Biochemist: The target is the regulator of ribonuclease activity B domain-containing protein from Bhargavaea, possibly just one domain of it, and the binder is an antibody Fv. These are the two sequences we start from.
Target: MFPNDDDGLVLQMLKDEGIDFSIPQPLDFAISCPDKRSAKKILKALKREGFTAEIEEDEGEWSCYAFVVTHLDYDTIVEIQERLHQLATPFDGQSDGWGVMVVPED
Starting binder, heavy chain then light chain: VH: EVQLVESGGGLVQPGGSLRLSCAASEFDVSLRLMSWVRQAPGKGLEWVSVIARDGIIAYADSVKGRFTISRDSSKNTLYLQMNSLRAEDTAVYYCARNNVFYAIKYWGQGTLVTVSS VL: DIQMTQPPSPLFASVGDRVTITCRASQSVLFSLAWYQQKPGKAPKLLIYKASTLKSGVPSRFSGSGSETEFTLTISSLQPDDFATYYCQQTFIVPWTFGQGTKVEIK

Backbone model:
């Protein structure tokens, strides 16, 4: 059973759908950035930490994304989000959630 | 600005093959979720296929075994190889880039595939 | 597969109307729901993702609400540019299925 927060609700739904938790899955983490300069600094910090990452601009809004392959594990996902937040806050960025592409078994 | 430009559409007979290309700019196609979405004339949207950055691929059941999604990082290009084409594959095919929450943020203008004898 | 159901087309409205378009999923998709606008001869355009997050550059008269199985796109005061077809799409589990579309037409 997972905690009753947003991350736990997603994980519980994935478990109920029969997704394989025993294999690593591709997770995508979002970081909101106030401007281009901050996004570039955050990107550099993430890459120094070993994350695969990219920045994006959309209509004047800047984001940074971290791409992680890991298990669907509550503590791991919370820890990654906390670490991304720690790396982002010196440059006025903020962790902004995560997603996973779910492909049902045949 | 991000641009997706499809090419390779055209008229083909049933049982034939076509390869669609989608040239991408302003981002690395290998680091993003990329999809193909189609729309038959006068009909709704149908998701066709996705390729993820780690190489995981999925297909709609209607095209599974006949269509192959791929990409070439050196050309920053997404492909859809379509084999054993059927009349019901007639559609405008859109190249699409998903955001990290899997909604389609960027669309090409589409390329028309007509499968007719 | 998760089926997405929208109200039948067309939905008739006048400029200035508050327009609501519903979308129902055959099972819970949590907040993994996107809305698109499409005009004839053009590619679709993303309006809303994660059920309620407005894409950058989309006018504030558009809003999304709902979760789980029931979702609503609202246009607070319909403008001439808003006559179009609207699609919902679930983005929770592949295949990421679309609703059949709801065309908003002039009354």
């Amino acid at each position: 059973m997972f905690p009753n927060d947003d991350d736990g609700l997603v994980l519980q739904m994935l478990k109920d759908e029969g997704i394989d938790f025993s294999i690593p899955q591709p997770l995508d983490f979002a970081i909101s950035c106030p401007d281009k300069r901050s996004a570039k600094k955050i990107l550099k910090a993430l890459k120094r930490e070993g994350f695969t990452a990219e920045i994006e601009e959309d209509e004047g809004e800047w984001s940074c994304y971290a791409f992680v392959v890991t298990h669907l594990d509550y503590d791991t996902i919370v820890e990654i989000q906390e670490r991304l937040h720690q790396l982002a806050t010196p440059f006025d960025g903020q962790s902004d959630g995560w997603g996973v592409m779910v492909v049902p078994e045949d | 600005e991000v641009q997706l430009v499809e090419s390779g559409g055209g008229l083909v007979q049933p049982g034939g093959s076509l390869r669609l290309s989608c040239a991408a700019s302003e981002f690395d196609v290998s680091l993003r979720l990329m999809s193909w979405v189609r729309q038959a004339p006068g009909k709704g949207l149908e998701w066709v296929s996705v390729i993820a950055r780690d190489g995981i691929i999925a297909y709609a059941d209607s095209v599974k075994g006949r269509f192959t999604i791929s990409r070439d990082s050196s050309k920053n290009t997404l492909y859809l190889q379509m084999n054993s084409l059927r009349a019901e594959d007639t559609a405008v095919y859109y190249c699409a880039r998903n955001n990290v929450f899997y909604a389609i943020k960027y669309w090409g203008q589409g390329t028309l595939v007509t499968v007719s004898s | 597969d998760i089926q997405m159901t929208q109200p039948p087309s067309p939905l008739f409205a006048s400029v200035g109307d508050r327009v609501t378009i519903t979308c129902r999923a055959s099972q819970s998709v949590l907040f993994s729901l996107a809305w698109y606008q499409q005009k004839p001869g053009k590619a679709p355009k993303l309006l809303i993702y994660k059920a309620s997050t407005l894409k950058s550059g989309v006018p504030s008269r558009f809003s999304g609400s709902g979760s789980e199985t029931e979702f609503t796109l609202t246009i607070s005061s319909l403008q001439p540019d808003d006559f179009a077809t609207y699609y919902c799409q679930q983005t929770f589990i592949v295949p990421w299925t679309f609703g059949q579309g709801t065309k908003v037409e002039i009354k």
Residues are numbered sequentially along each chain, not by an antibody scheme. What does the site look like?

Structural biologist: It has three parts. One is an acidic strand, with target E54, E56 and D58 facing mainly the heavy chain. The second is a greasy patch around target M101, which both chains share. The third is a helix, with target V10, M13 and L14 lying against the light chain. All the structures and outcomes here are computed estimates from predicted interfaces; nothing has been measured.

Biochemist: The first mutant carries heavy-chain L31->I + R97->L. L31, in CDR-H1, rests against target E54, and R97, in CDR-H3, forms a salt bridge with target E56. How does the pair fare against the starting design?

Structural biologist: It is superior by the score and becomes the current lead. I31 now reaches target T52, E54 and F67, while L97 only grazes target E56. Losing a salt bridge would normally look costly, so the gain may come from the wider greasy contact at position 31, but the two mutations are not separated here.

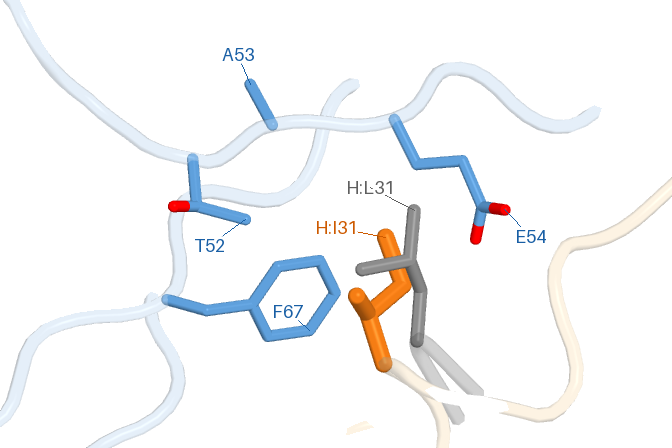
Close-up of heavy-chain L31->I, with the old side chain gray, the new one orange, and target T52, A53, E54 and F67 blue. In every panel, a dashed line is a polar contact in that particular model; some don't hold up in repeat predictions, and the text doesn't count them.

Biochemist: Now heavy-chain I56->Y + light-chain V94->T. I56, in CDR-H2, sits against target P26 and M101. V94, in CDR-L3, touches target V102 and V103 and shares a backbone hydrogen bond with V102.

Structural biologist: Predicted affinity decreases, and the current lead stays. Y56 trades target P26 for V103. T94 keeps the backbone bond and adds a side-chain one to the backbone of target V102, yet loses its greasy contact with V102 and V103. A more polar side chain probably suits that patch less well, though Y56 could equally be to blame.

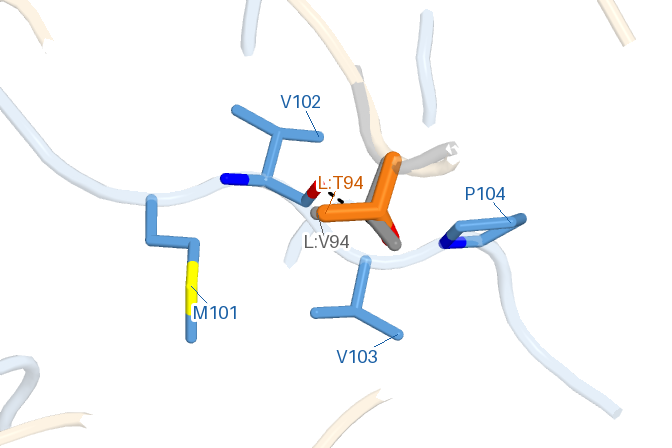
Close-up of light-chain V94->T, with target M101, V102, V103 and P104.

Biochemist: What about heavy-chain I56->M by itself, where the isoleucine touches target P26 and M101?

Structural biologist: This mutant is level with the current lead, which is kept. M56 holds on to target M101 and swaps P26 for V103. One greasy side chain replaces another of similar size, which likely explains the small effect.

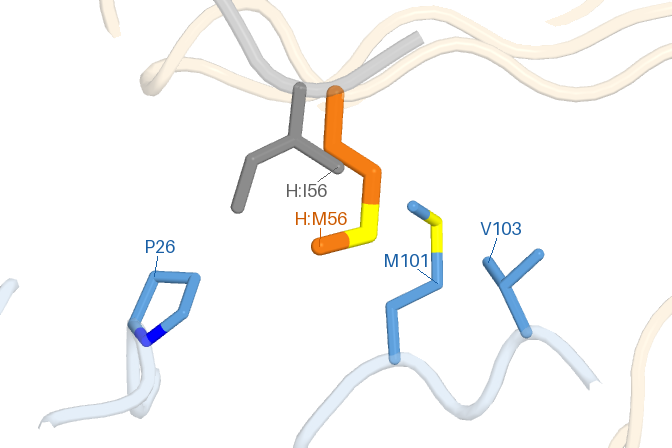
Close-up of heavy-chain I56->M, with target P26, M101 and V103.

Biochemist: Next, heavy-chain Y102->K in CDR-H3. The tyrosine is busy: it hydrogen-bonds to target D28 and to the backbone of target G99, V100 and M101, and lies against those last three.

Structural biologist: The mutant is superior by the score and takes over as the current lead. That is surprising from the contacts, because K102 keeps only a hydrogen bond to the backbone of target V100. A positive charge may simply suit such an acidic target, but no new salt bridge appears to prove it.

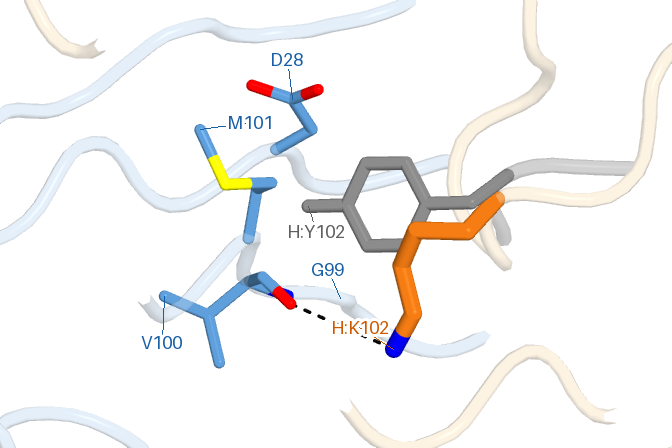
Close-up of heavy-chain Y102->K, with target D28, G99, V100 and M101.

Biochemist: Heavy-chain L97->I revisits a CDR-H3 position that already changed once. The leucine just grazes target E56.

Structural biologist: Predicted affinity decreases sharply, so the leucine stays. I97 has no lasting contact with the target, and elsewhere the backbone hydrogen bond from heavy-chain D28 to target E54 disappears. Leucine and isoleucine match in size and polarity, and neither does much at the interface, so the harm is probably indirect, through the shape of the loop.

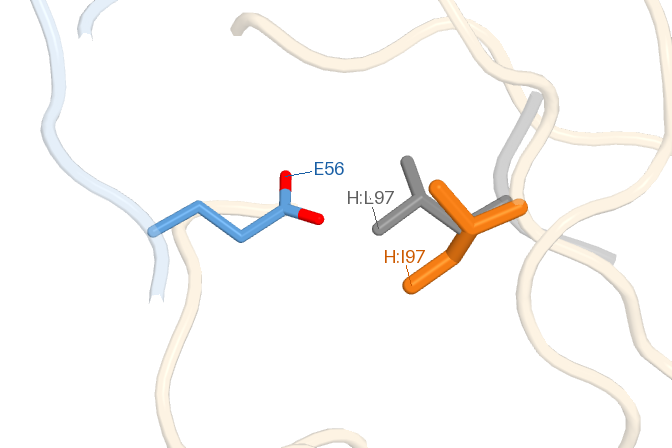
Close-up of heavy-chain L97->I, with target E56.

Biochemist: Then heavy-chain F101->L, also in CDR-H3. The phenylalanine lies against target G97 and W98.

Structural biologist: It is inferior by the score, and the current lead is unchanged. L101 only brushes target W98 and leaves G97 altogether. The likely reason is that leucine is smaller and lacks the aromatic ring that phenylalanine offers to a tryptophan.

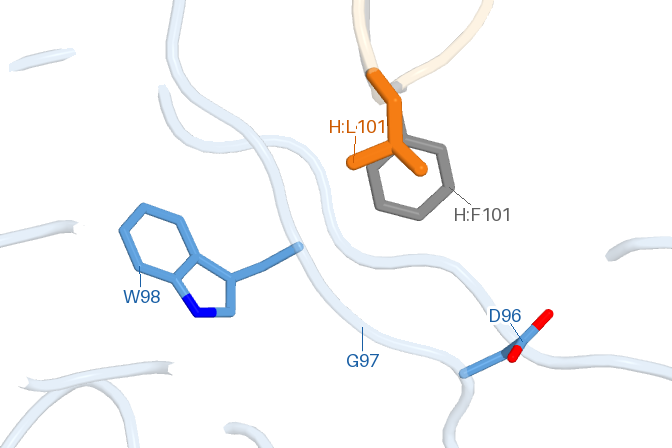
Close-up of heavy-chain F101->L, with target D96, G97 and W98.

Biochemist: Heavy-chain R32->M is in CDR-H1. The arginine forms salt bridges with target E54 and E56 and also covers target Y65 and F67.

Structural biologist: Predicted affinity falls a long way, and the arginine is kept. M32 makes no lasting contact with the target at all. Methionine is long but uncharged, so it presumably cannot answer the two glutamates.

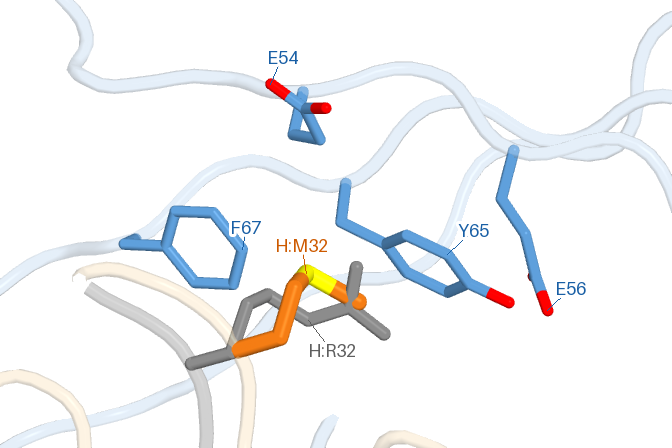
Close-up of heavy-chain R32->M, with target E54, E56, Y65 and F67.

Biochemist: On the light chain, S28->N falls in CDR-L1, where the serine lightly meets target M13.

Structural biologist: There is no real change in predicted affinity, and the current lead remains. N28 rests more fully on target M13. Asparagine is larger but still polar, which may be why the extra contact with a greasy residue brings no visible benefit.

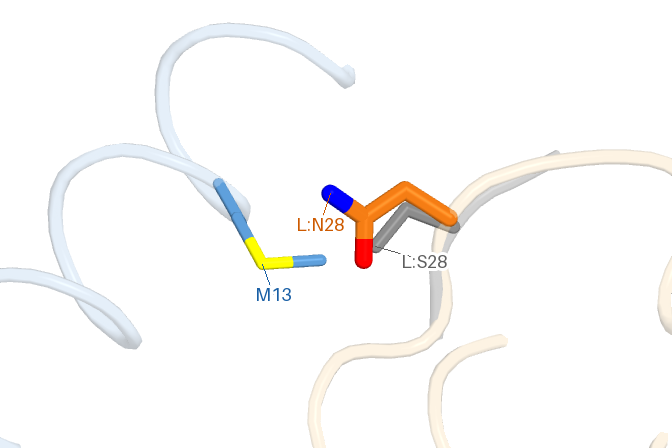
Close-up of light-chain S28->N, with target M13.

Biochemist: Heavy-chain D28->E + V50->I comes next. D28, in CDR-H1, gives a backbone hydrogen bond to target E54 while its own negative charge sits near that glutamate. V50, in CDR-H2, touches target M101.

Structural biologist: The mutant is inferior by the score and is not carried forward. Yet E28 keeps both the backbone bond and the awkward charge, and I50 still touches target M101. The contacts don't explain the drop, nor do they show which mutation causes it.

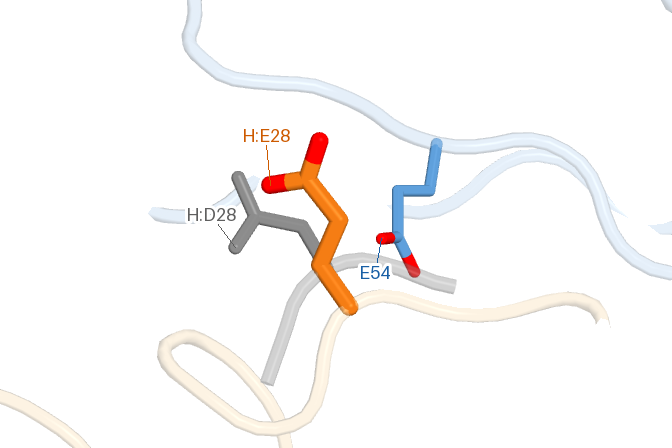
Close-up of heavy-chain D28->E, with target E54.

Biochemist: Back to the light chain for L30->I + K55->I. L30, in CDR-L1, nestles against target L9, V10 and M13; K55, in CDR-L2, forms a salt bridge with target D58.

Structural biologist: Predicted affinity decreases by a large margin, leaving the current lead in place. I30 keeps all three of its contacts, whereas I55 merely skims target D58. The lost salt bridge is the more visible damage, since isoleucine carries no charge, but the pair was never split.

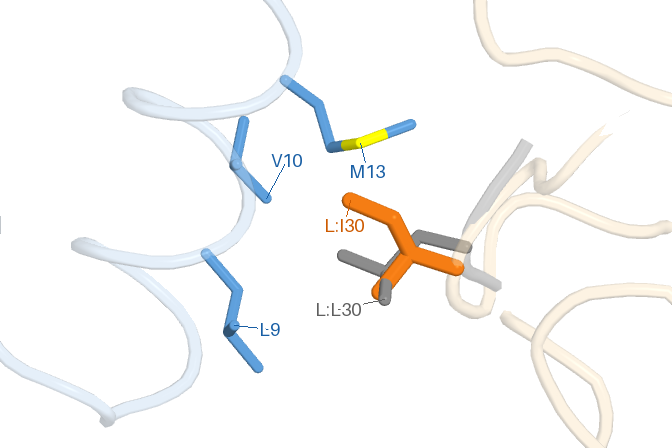
Close-up of light-chain L30->I, with target L9, V10 and M13.

Biochemist: Heavy-chain F27->K + D28->H puts two changes side by side in CDR-H1. F27 only skims target E54, and D28 gives its backbone hydrogen bond to the same residue.

Structural biologist: This one is far inferior by the score and is dropped. K27 finds no lasting partner, and H28 just grazes target E54, without the backbone bond. Removing a negative charge and adding a positive one beside a glutamate sounds favorable, so charge alone cannot account for the result. The lost backbone bond may contribute.

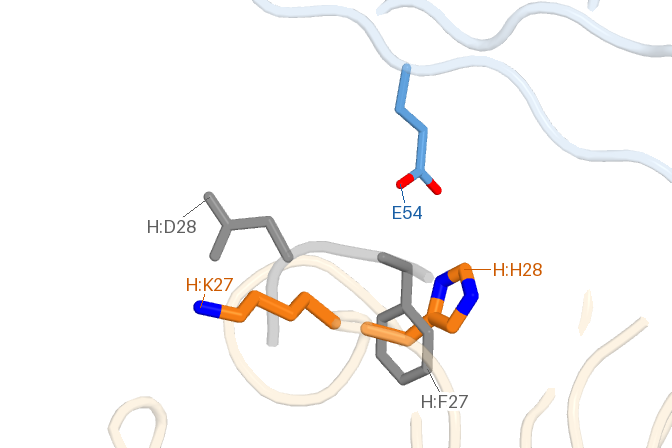
Close-up of heavy-chain D28->H and F27->K, with target E54.

Biochemist: Heavy-chain I31->L + D54->E restores the original leucine in CDR-H1 and lengthens an acid in CDR-H2. I31 touches target T52, E54 and F67, while heavy-chain D54 hardly meets target V69.

Structural biologist: Predicted affinity increases, and this mutant becomes the current lead. L31 keeps target T52 and F67 but leaves target E54. Heavy-chain E54 now lies along target P26 and V69, probably because its side chain is longer. Which mutation matters more is unresolved.

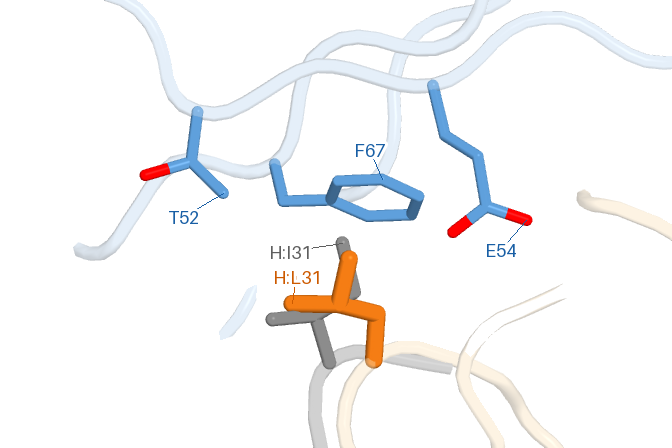
Close-up of heavy-chain I31->L, with target T52, E54 and F67.

Biochemist: Heavy-chain R32->L + light-chain V29->A returns to the arginine that bridges target E54 and E56 and covers Y65 and F67. V29, in CDR-L1, only grazes target M13.

Structural biologist: The mutant is far inferior by the score, so the current lead holds. L32 keeps target F67 but loses both salt bridges, and A29 touches nothing lasting. An uncharged residue at position 32 probably does most of the harm, in line with the methionine result, although V29->A came along with it.

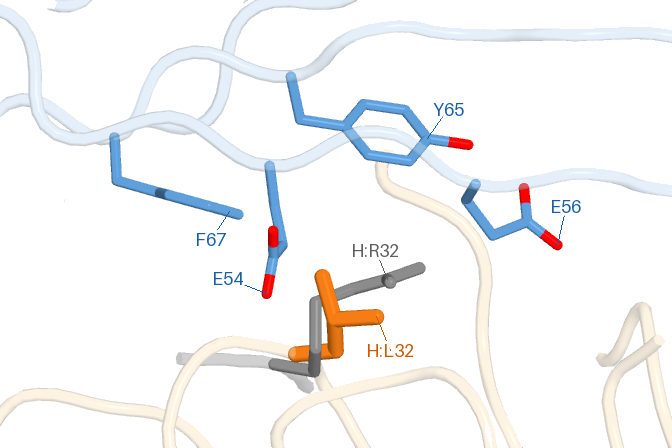
Close-up of heavy-chain R32->L, with target E54, E56, Y65 and F67.

Biochemist: Heavy-chain L33->I + Y106->L: L33, in CDR-H1, touches target M101. Y106, in CDR-H3, lies against target E56 and D58 and hydrogen-bonds to the backbone of target E57.

Structural biologist: Predicted affinity is essentially unchanged, and the current lead is kept. I33 still meets target M101, while L106 has no lasting contact. Leucine cannot make the tyrosine's hydrogen bond, but a new backbone bond between heavy-chain V2 and target E57 may compensate.

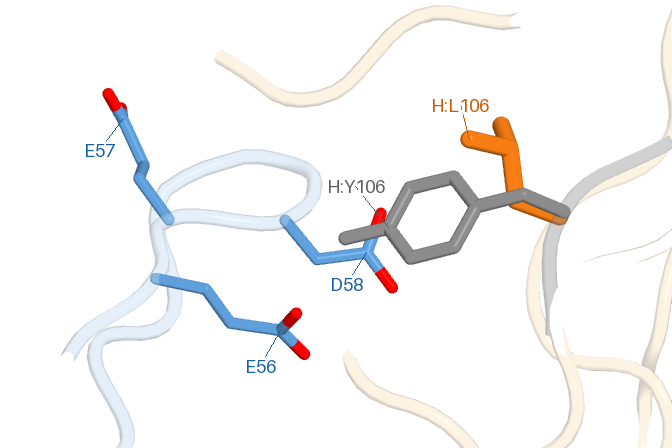
Close-up of heavy-chain Y106->L, with target E56, E57 and D58.

Biochemist: And heavy-chain R32->H, with the same arginine, its two salt bridges and its contacts with target Y65 and F67?

Structural biologist: It is inferior by the score, though not by as much as the methionine mutant was, and the arginine stays. H32 hydrogen-bonds to target E54 and rests against it, but loses target E56, Y65 and F67. Histidine is shorter and mostly uncharged at neutral pH, so it likely replaces only part of what arginine does.

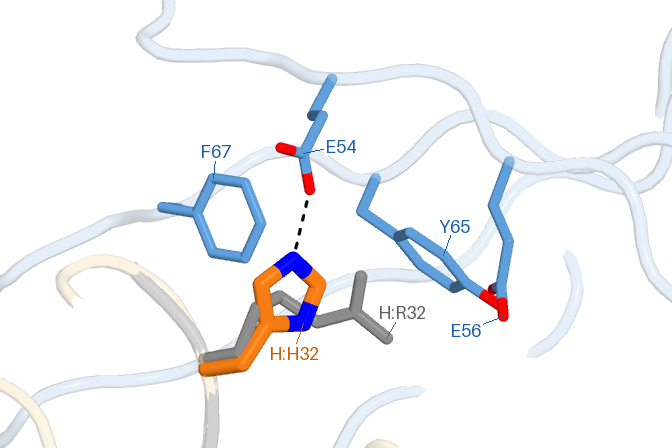
Close-up of heavy-chain R32->H, with target E54, E56, Y65 and F67.

Biochemist: Heavy-chain I56->K + Y106->I changes two positions seen before. I56 touches target P26 and M101; Y106 contacts target E56 and D58 and bonds to the backbone of E57.

Structural biologist: The mutant scores on a par with the current lead, which is not replaced. K56 gives up target M101, stays on P26 and gains a hydrogen bond to target Q25. I106 keeps only target D58. Lysine's polar end probably makes up for some of the lost greasy contact.

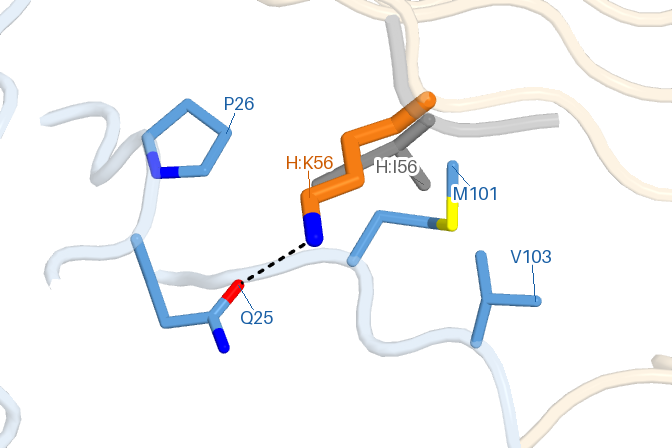
Close-up of heavy-chain I56->K, with target Q25, P26, M101 and V103.

Biochemist: So which design finishes on top?

Structural biologist: The mutant that brought in I31->L + D54->E. With position 31 back to leucine, it differs from the starting design by heavy-chain R97->L, Y102->K and D54->E. Its predicted affinity is far higher than the start's, and its modelled interface is confident, but whether it binds is unknown.
Best design, heavy chain then light chain: VH: EVQLVESGGGLVQPGGSLRLSCAASEFDVSLRLMSWVRQAPGKGLEWVSVIAREGIIAYADSVKGRFTISRDSSKNTLYLQMNSLRAEDTAVYYCALNNVFKAIKYWGQGTLVTVSS VL: DIQMTQPPSPLFASVGDRVTITCRASQSVLFSLAWYQQKPGKAPKLLIYKASTLKSGVPSRFSGSGSETEFTLTISSLQPDDFATYYCQQTFIVPWTFGQGTKVEIK

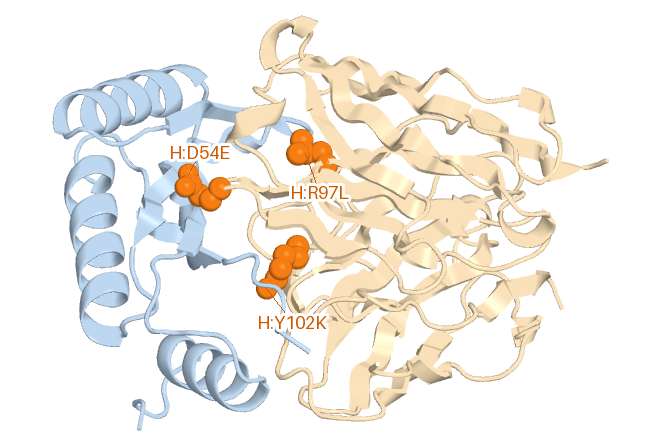
The whole final complex, with the target pale blue, the binder pale orange, and the side chains that differ from the start shown as orange spheres.

Biochemist: What does this target want from a binder?

Structural biologist: Above all, the predictions favor arginine at heavy-chain position 32, where it answers target E54 and E56. Methionine, leucine and histidine all do worse there. Light-chain K55 seems to play a similar role at target D58, though it was only tested alongside L30->I.

In CDR-H3, the predictions favor an aromatic at position 101 against target W98, leucine rather than isoleucine at 97, and lysine over tyrosine at 102, even though the contacts explain the last two poorly. Around target M101, greasy side chains such as L33, V50 and light-chain V94 fit the patch, but their replacements were tested only in pairs.

Heavy-chain position 56 is forgiving: methionine changes nothing, and lysine is tolerated in a pair. Position 106 also accepts leucine or isoleucine, again in pairs. Heavy-chain D28 is best left alone, since both pairs that altered it lose ground, and its backbone bond to target E54 may matter more than its charge. What to avoid, then, is removing positive charge that faces the acidic strand, shrinking the aromatic at 101, and assuming that a lookalike residue or a longer list of contacts will mean stronger predicted binding.